Our target is an EthD domain-containing protein from Dikarya.

Target sequence: MAFRITLLIKKLDTLTHDDWEGPHAELFLKCPIVKEKVIKYSQFHINQTVSASLTAAGLPMSEFDGEVNIWGASLEDLMAMLQDPEYQRTVVPDGAVFIKTEDSRMMVGYDKDFIANGKVL

Starting binder sequence: SLSPEDRAHQQQFQLMMAMVRELVRQAREAGGDDEEARASVERGIELLRSFARRMGFEEEAREFLRELL

This is the structural model for those sequences.
Amino acid sequence: MAFRITLLIKKLDTLTHDDWEGPHAELFLKCPIVKEKVIKYSQFHINQTVSASLTAAGLPMSEFDGEVNIWGASLEDLMAMLQDPEYQRTVVPDGAVFIKTEDSRMMVGYDKDFIANGKVL
Amino acid sequence: SLSPEDRAHQQQFQLMMAMVRELVRQAREAGGDDEEARASVERGIELLRSFARRMGFEEEAREFLRELL
Repeated sequence: MAFRITLLIKKLDTLTHDDWEGPHAELFLKCPIVKEKVIKYSQFHINQTVSASLTAAGLPMSEFDGEVNIWGASLEDLMAMLQDPEYQRTVVPDGAVFIKTEDSRMMVGYDKDFIANGKVL
Repeated sequence: SLSPEDRAHQQQFQLMMAMVRELVRQAREAGGDDEEARASVERGIELLRSFARRMGFEEEAREFLRELL
């Protein structure tokens, strides 16, 4: 069973989703420990146009700007990533520039898929 | 005052402690003779200690492990 960390993020107003999607993801993917231990990495980016329309319509909308999702084959594989000196020296400081850490929220768990790639599993 | 990076380190340390607690819980459910479960706990503890040494959480990690184990 794959273990998943999700960080629901609030980004700083001075940065864009492009800064997160491009440069930060490149740093993440270049890190050797990530290539070794992470089995899936994805970013959820809100659709700002649709979200703004729904907010204007009065729907209860999430306050977050997106999610960072990281999967490992085990808890200790994700711990190895977090402990890694290069990860800490490169990825973490870059993330700290655009994330309002005090306003972000973590979820930890696993996925259970019932339909994947258009097929019932 | 904590920088954004220091806040991230604090959050990550909390996460790593929770992960070690879960590894220990799983090993206790598996029983005392599961070598793979014991190895996972020992590896998790070493990773926690290494992180704690680098980031300045050594006393907290020592206290946590004393209570957990």

Every structure and every change in binding described here comes out of a computational model; none of it has been measured.

The first candidate carries Q14→L, on the binder's helix 1. The edit is predicted to be neutral, so the current lead stays as it is. Neither the glutamine nor the leucine has a steady contact with the target, which probably explains why swapping a polar side chain for a greasy one matters so little. Elsewhere, the binder's R54 loses its H-bond to the backbone of the target's Q83, with no visible penalty.

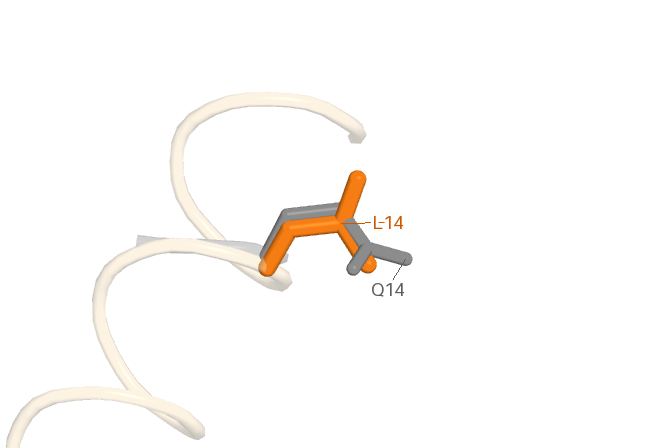
Close-up of Q14→L, with the old side chain in gray and the new one in orange; no target residue, which would be blue, is close enough to be drawn. Dashes in these pictures mark polar contacts in a single prediction; the text counts only contacts that most of the models share.

Next comes L48→K, on helix 2 of the binder. It is predicted to be strongly deleterious, and the lead is kept. L48 only grazes the target's M79, and with lysine the model no longer settles on a confident placement of the binder. So small a contact doesn't explain so large a loss. Perhaps the leucine matters within the binder itself, where a charge would be unwelcome.

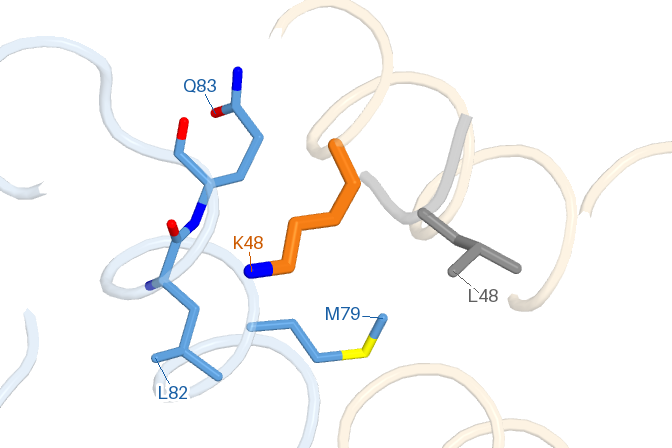
L48→K laid onto the earlier design's pose, near target residues M79, L82 and Q83.

Now two edits together: Q12→M on helix 1 and M55→Y on helix 2. This candidate ranks lower in the predictions and is set aside. Q12 packs against the target's L82 and H-bonds to its Q88; M12 keeps L82 and adds V92, but cannot make that H-bond. Y55 does H-bond to Q88, while still packing on it as M55 did. The binder's L47 and F51 each lose a contact, with E76 and L82. We can't tell which edit does the harm.

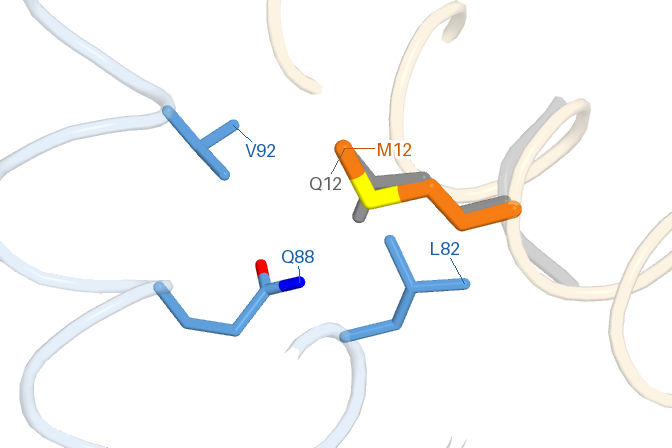
Close-up of Q12→M beside target residues L82, Q88 and V92.

Position 12 again, this time alone: Q12→R. The edit is expected to reduce affinity by a large margin, so glutamine stays. Arginine still packs on the target's L82 and gains V92, but the H-bond to Q88 disappears. A likely reason is that a positive charge gains little beside leucine and valine. Around it, the binder's R7 lets go of T101, and F51 trades L82 for Q88.

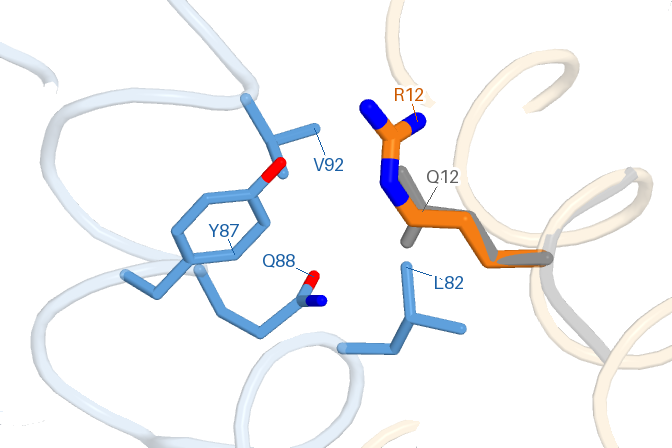
Close-up of Q12→R with target residues L82, Y87, Q88 and V92.

The next edit is M16→A, in the middle of helix 1. It is predicted to be strongly harmful, and the methionine remains in the lead. M16 packs on the target's M79 and L82; alanine just brushes M79. The side chain is probably too short to fill the space. The binder's M19 picks up L82, but that evidently doesn't make up for the loss.

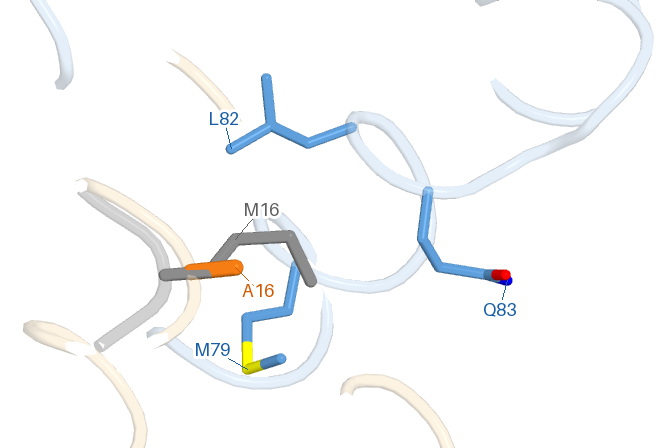
Close-up of M16→A with target residues M79, L82 and Q83.

Here is another pair: E5→V near the start of helix 1, and F51→V on helix 2. Together they rank far lower, and neither is carried forward. V5 packs on the target's P93, just as E5 did. V51 keeps Q83 but loses L82, perhaps because valine is smaller than phenylalanine. From this candidate alone, the blame can't be assigned.

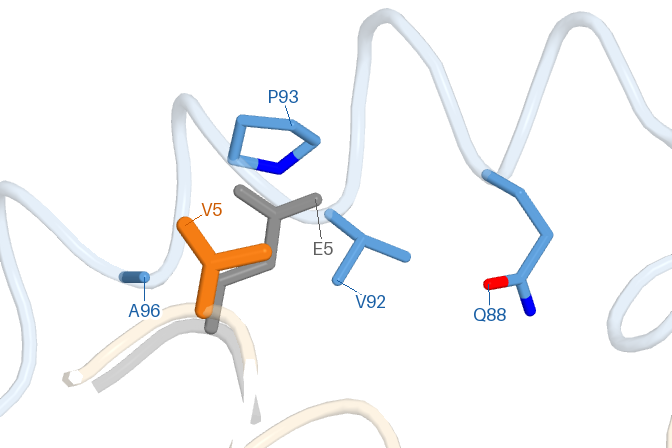
Close-up of E5→V, from the candidate that also carries F51→V, with target residues Q88, V92, P93 and A96.

So let's take E5→V by itself. It is predicted to be beneficial, and the current lead now carries V5. The listed contact is the same before and after, packing on the target's P93, but a nonpolar side chain plausibly suits a proline better than a charged one does. This also clarifies the previous pair: with V5 helpful alone, the damage there appears only once F51→V is added.

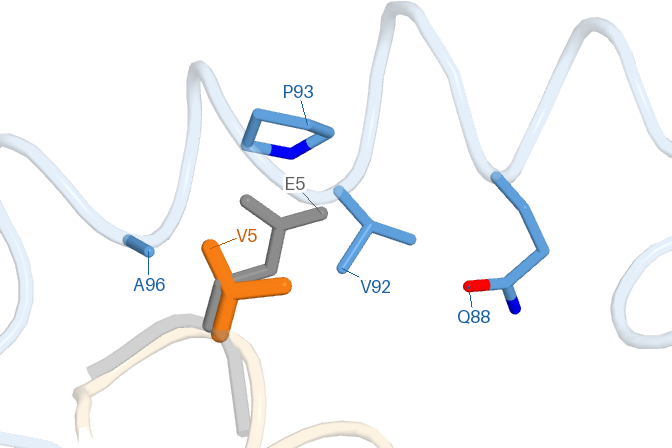
Close-up of E5→V on its own, with target residues Q88, V92, P93 and A96.

Back to helix 2 for L48→I. This edit is expected to reduce affinity, and the leucine is kept. Both side chains merely skim the target's M79, so the contacts don't account for the drop. Isoleucine is as greasy as leucine but differently shaped, so shape may count here as well as polarity.

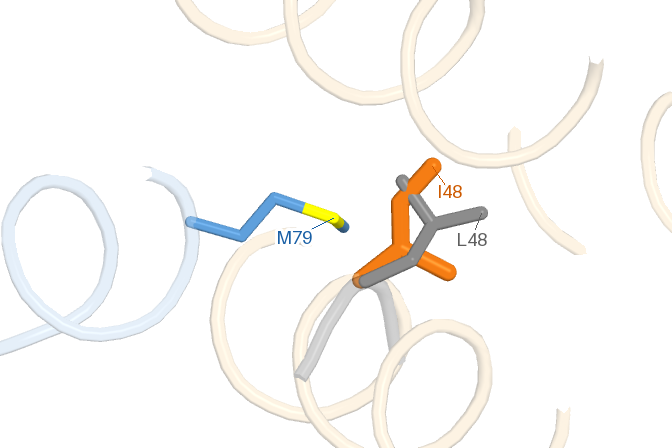
Close-up of L48→I near target residue M79.

On helix 1, the candidate is L23→E. The prediction is strongly deleterious, and L23 stays. Both residues pack on the target's L75. The glutamate, however, brings its negative charge close to the target's E76, and repulsion between like charges is the likely problem.

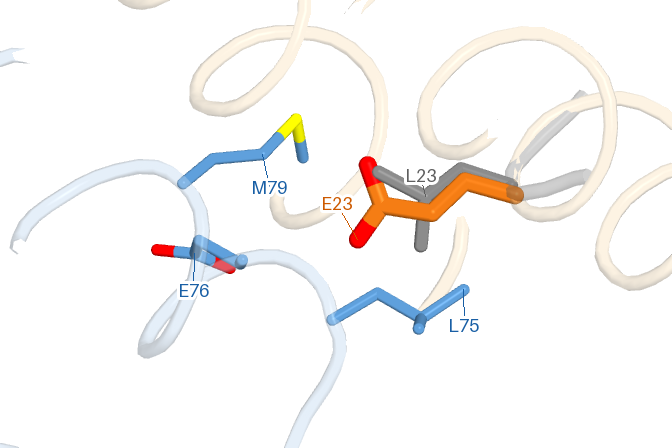
Close-up of L23→E with target residues L75, E76 and M79.

Two leucines come next: Q12→L on helix 1 and S40→L on helix 2. The pair is predicted to be very harmful, and the lead is unchanged. L12 packs on the target's V92 but gives up both the L82 packing and the H-bond to Q88. L40 packs on E76, where S40 had H-bonded. The binder's S50 also loses its contacts with Q83. The edits can't be separated, though every replacement tried at position 12 so far has lost the H-bond to Q88.

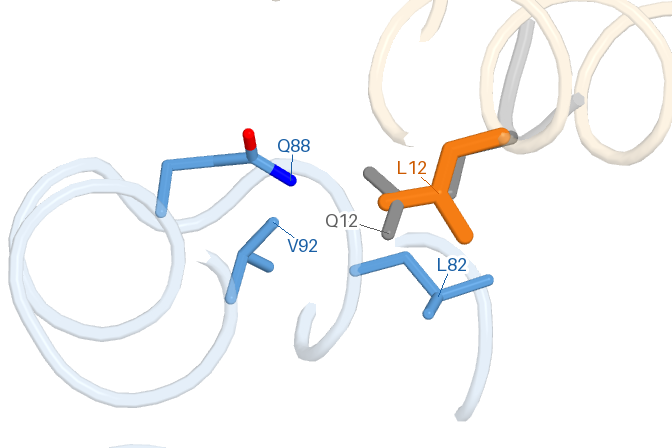
Close-up of Q12→L with target residues L82, Q88 and V92.

Then R43→L, on helix 2. It ranks lower, so the arginine remains. In the lead, R43 forms a salt bridge with the target's E76; leucine can only pack against that residue. Losing the opposite charge is the simplest explanation.

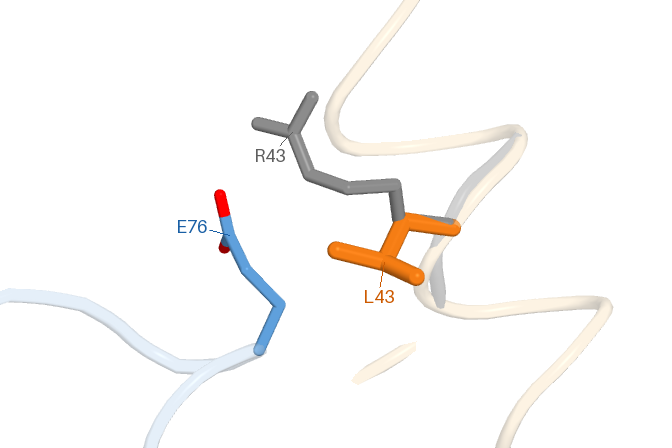
Close-up of R43→L with target residue E76.

Position 16 returns in a double: M16→S with Q26→R, both on helix 1. The candidate is predicted to be strongly deleterious and goes no further. S16 H-bonds to the target's Q83 but abandons M79 and L82. R26 only grazes M1 and F3, much as Q26 touches F3. The swap of a large greasy side chain for a small polar one is the likelier culprit, though the pair doesn't prove it.

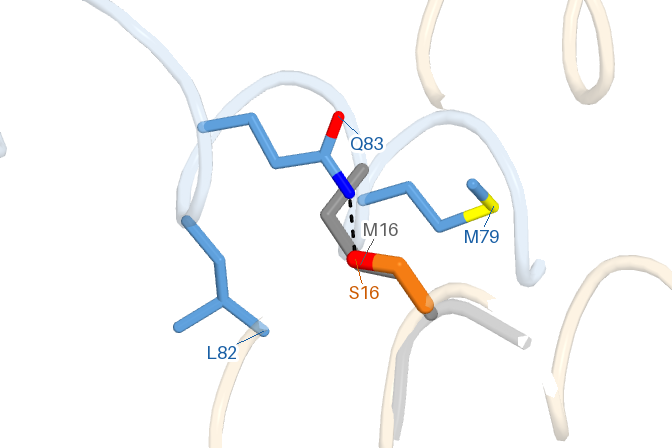
Close-up of M16→S with target residues M79, L82 and Q83.

Now H9→R on helix 1 with R54→Q on helix 2. Together they are expected to enhance affinity, and both enter the current lead. H9 has an H-bond to the target's Q88; R9 keeps one and adds another to that residue's backbone. Q54 holds the same contacts as R54, an H-bond to the backbone of Q83 and packing on P85. The binder's P4 loses A96 and S50 loses its packing on Q83, while R7 now packs on E102. The visible gain is at position 9, but the edits are not tested apart.

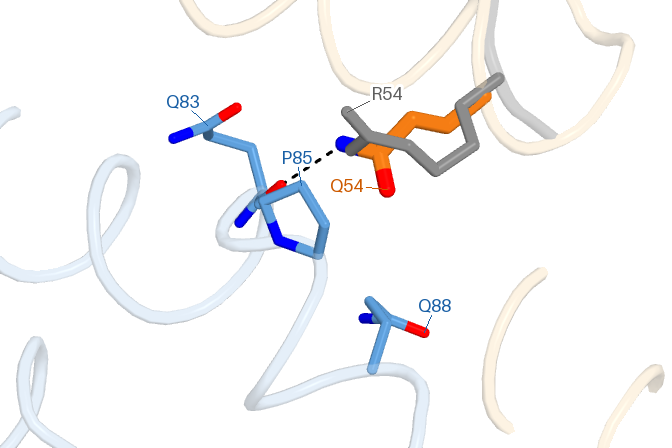
Close-up of R54→Q with target residues Q83, P85 and Q88.

With that lead, we try M16→Q. It is predicted to be much worse, and M16 stays. Glutamine still packs on the target's M79 and adds an H-bond to that residue's backbone, yet it loses L82. A polar side chain is probably a poor match for this greasy patch, even with an H-bond in return.

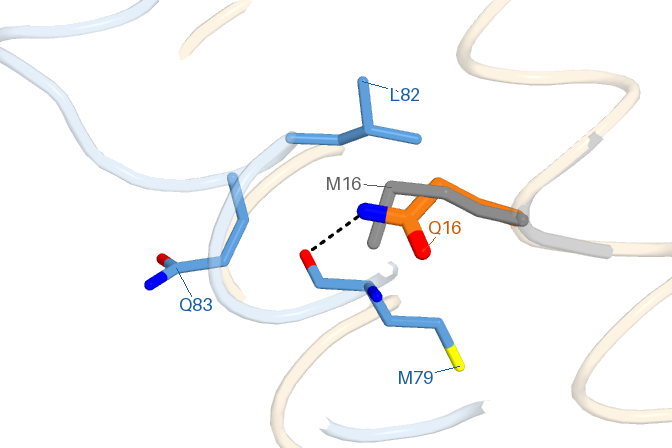
Close-up of M16→Q with target residues M79, L82 and Q83.

Next, Q11→R on helix 1. The predicted effect is neutral, so the lead keeps its glutamine. This is surprising from the contacts: Q11 just grazes the target's T101, while R11 packs on T101 and E102, forms a salt bridge with E102, and H-bonds to S104 and to the backbone of T101. Why all this buys nothing, the contacts don't say.

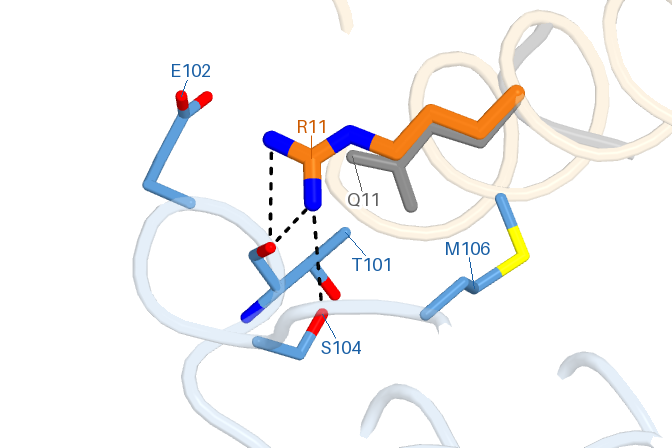
Close-up of Q11→R with target residues T101, E102, S104 and M106.

Another pair: R7→Q on helix 1 and S40→A on helix 2. It is predicted to be harmless, but no gain means no change to the lead. Q7 still packs on the target's T101 but loses the salt bridge with E102. A40 loses the H-bond to E76. Perhaps neither polar contact contributes much, although opposing effects could also cancel.

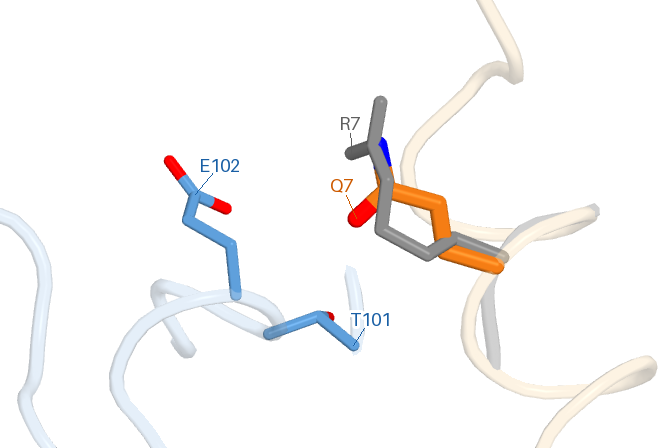
Close-up of R7→Q with target residues T101 and E102.

On helix 1 again, L15→E. This is predicted to be highly deleterious, and L15 remains. The leucine packs on the target's I5, L82 and M106. With glutamate, the model finds no placement it trusts, plausibly because a negative charge is poorly suited to three greasy neighbors.

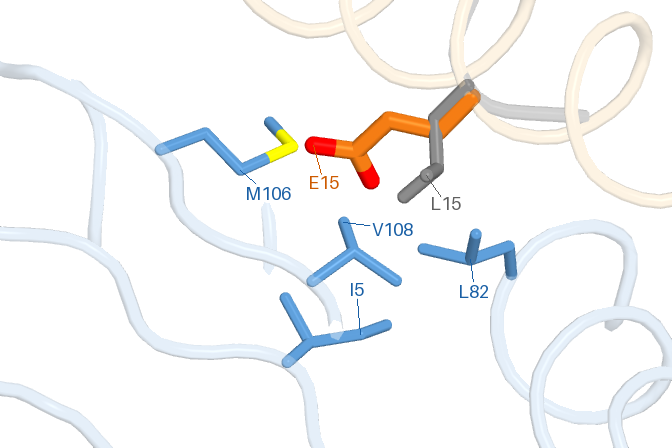
L15→E laid onto the earlier design's pose, near target residues I5, L82, M106 and V108.

And now R9→Q with L23→A, both on helix 1. The candidate ranks far lower, and the lead stands. Q9 barely reaches the target's Q88, losing both of R9's H-bonds. A23 still packs on L75 and adds F3, but it is a much smaller side chain. The binder's R7 also loses T101 and E102. Either edit, or both, could be responsible.

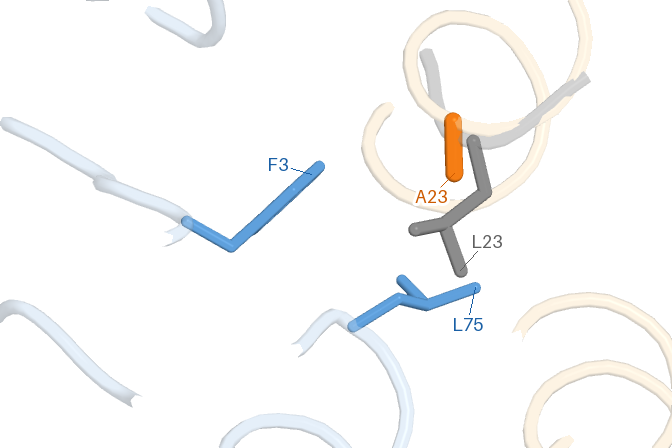
Close-up of L23→A, with the old binder laid onto the new pose, near target residues F3 and L75.

The overall best is therefore the lead carrying E5→V, H9→R and R54→Q, predicted to be far better than the starting design.

Final binder sequence: SLSPVDRARQQQFQLMMAMVRELVRQAREAGGDDEEARASVERGIELLRSFARQMGFEEEAREFLRELL

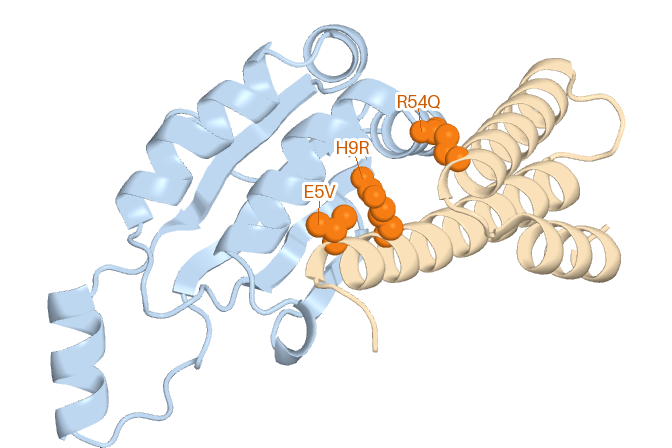
The whole final complex, with the target in pale blue, the binder in pale orange and the side chains that differ from the start as orange spheres.

So what does this target want from a binder? The predictions favor a greasy stripe along helix 1. Position 16 needs a long, nonpolar side chain, methionine here, against the target's M79 and L82; alanine and glutamine each fail alone, and serine fails in a pair. Position 15 wants leucine against I5, L82 and M106, not a negative charge. Position 23 also favors leucine on L75: glutamate is harmful near E76, and alanine is suspect, though only tested in a pair.

Among these sit a few polar positions. Q12, which combines packing on L82 with an H-bond to Q88, beats every candidate that replaces it, though only arginine is tested alone. R9 looks promising for Q88, with its credit shared with Q54. On helix 2, R43 is favored opposite E76, and F51 seems worth keeping against L82 and Q83. At the edge, valine at position 5 suits P93.

Finally, keep L48 even though it hardly touches the target, and don't simply count contacts: R11 gains several, to no predicted benefit.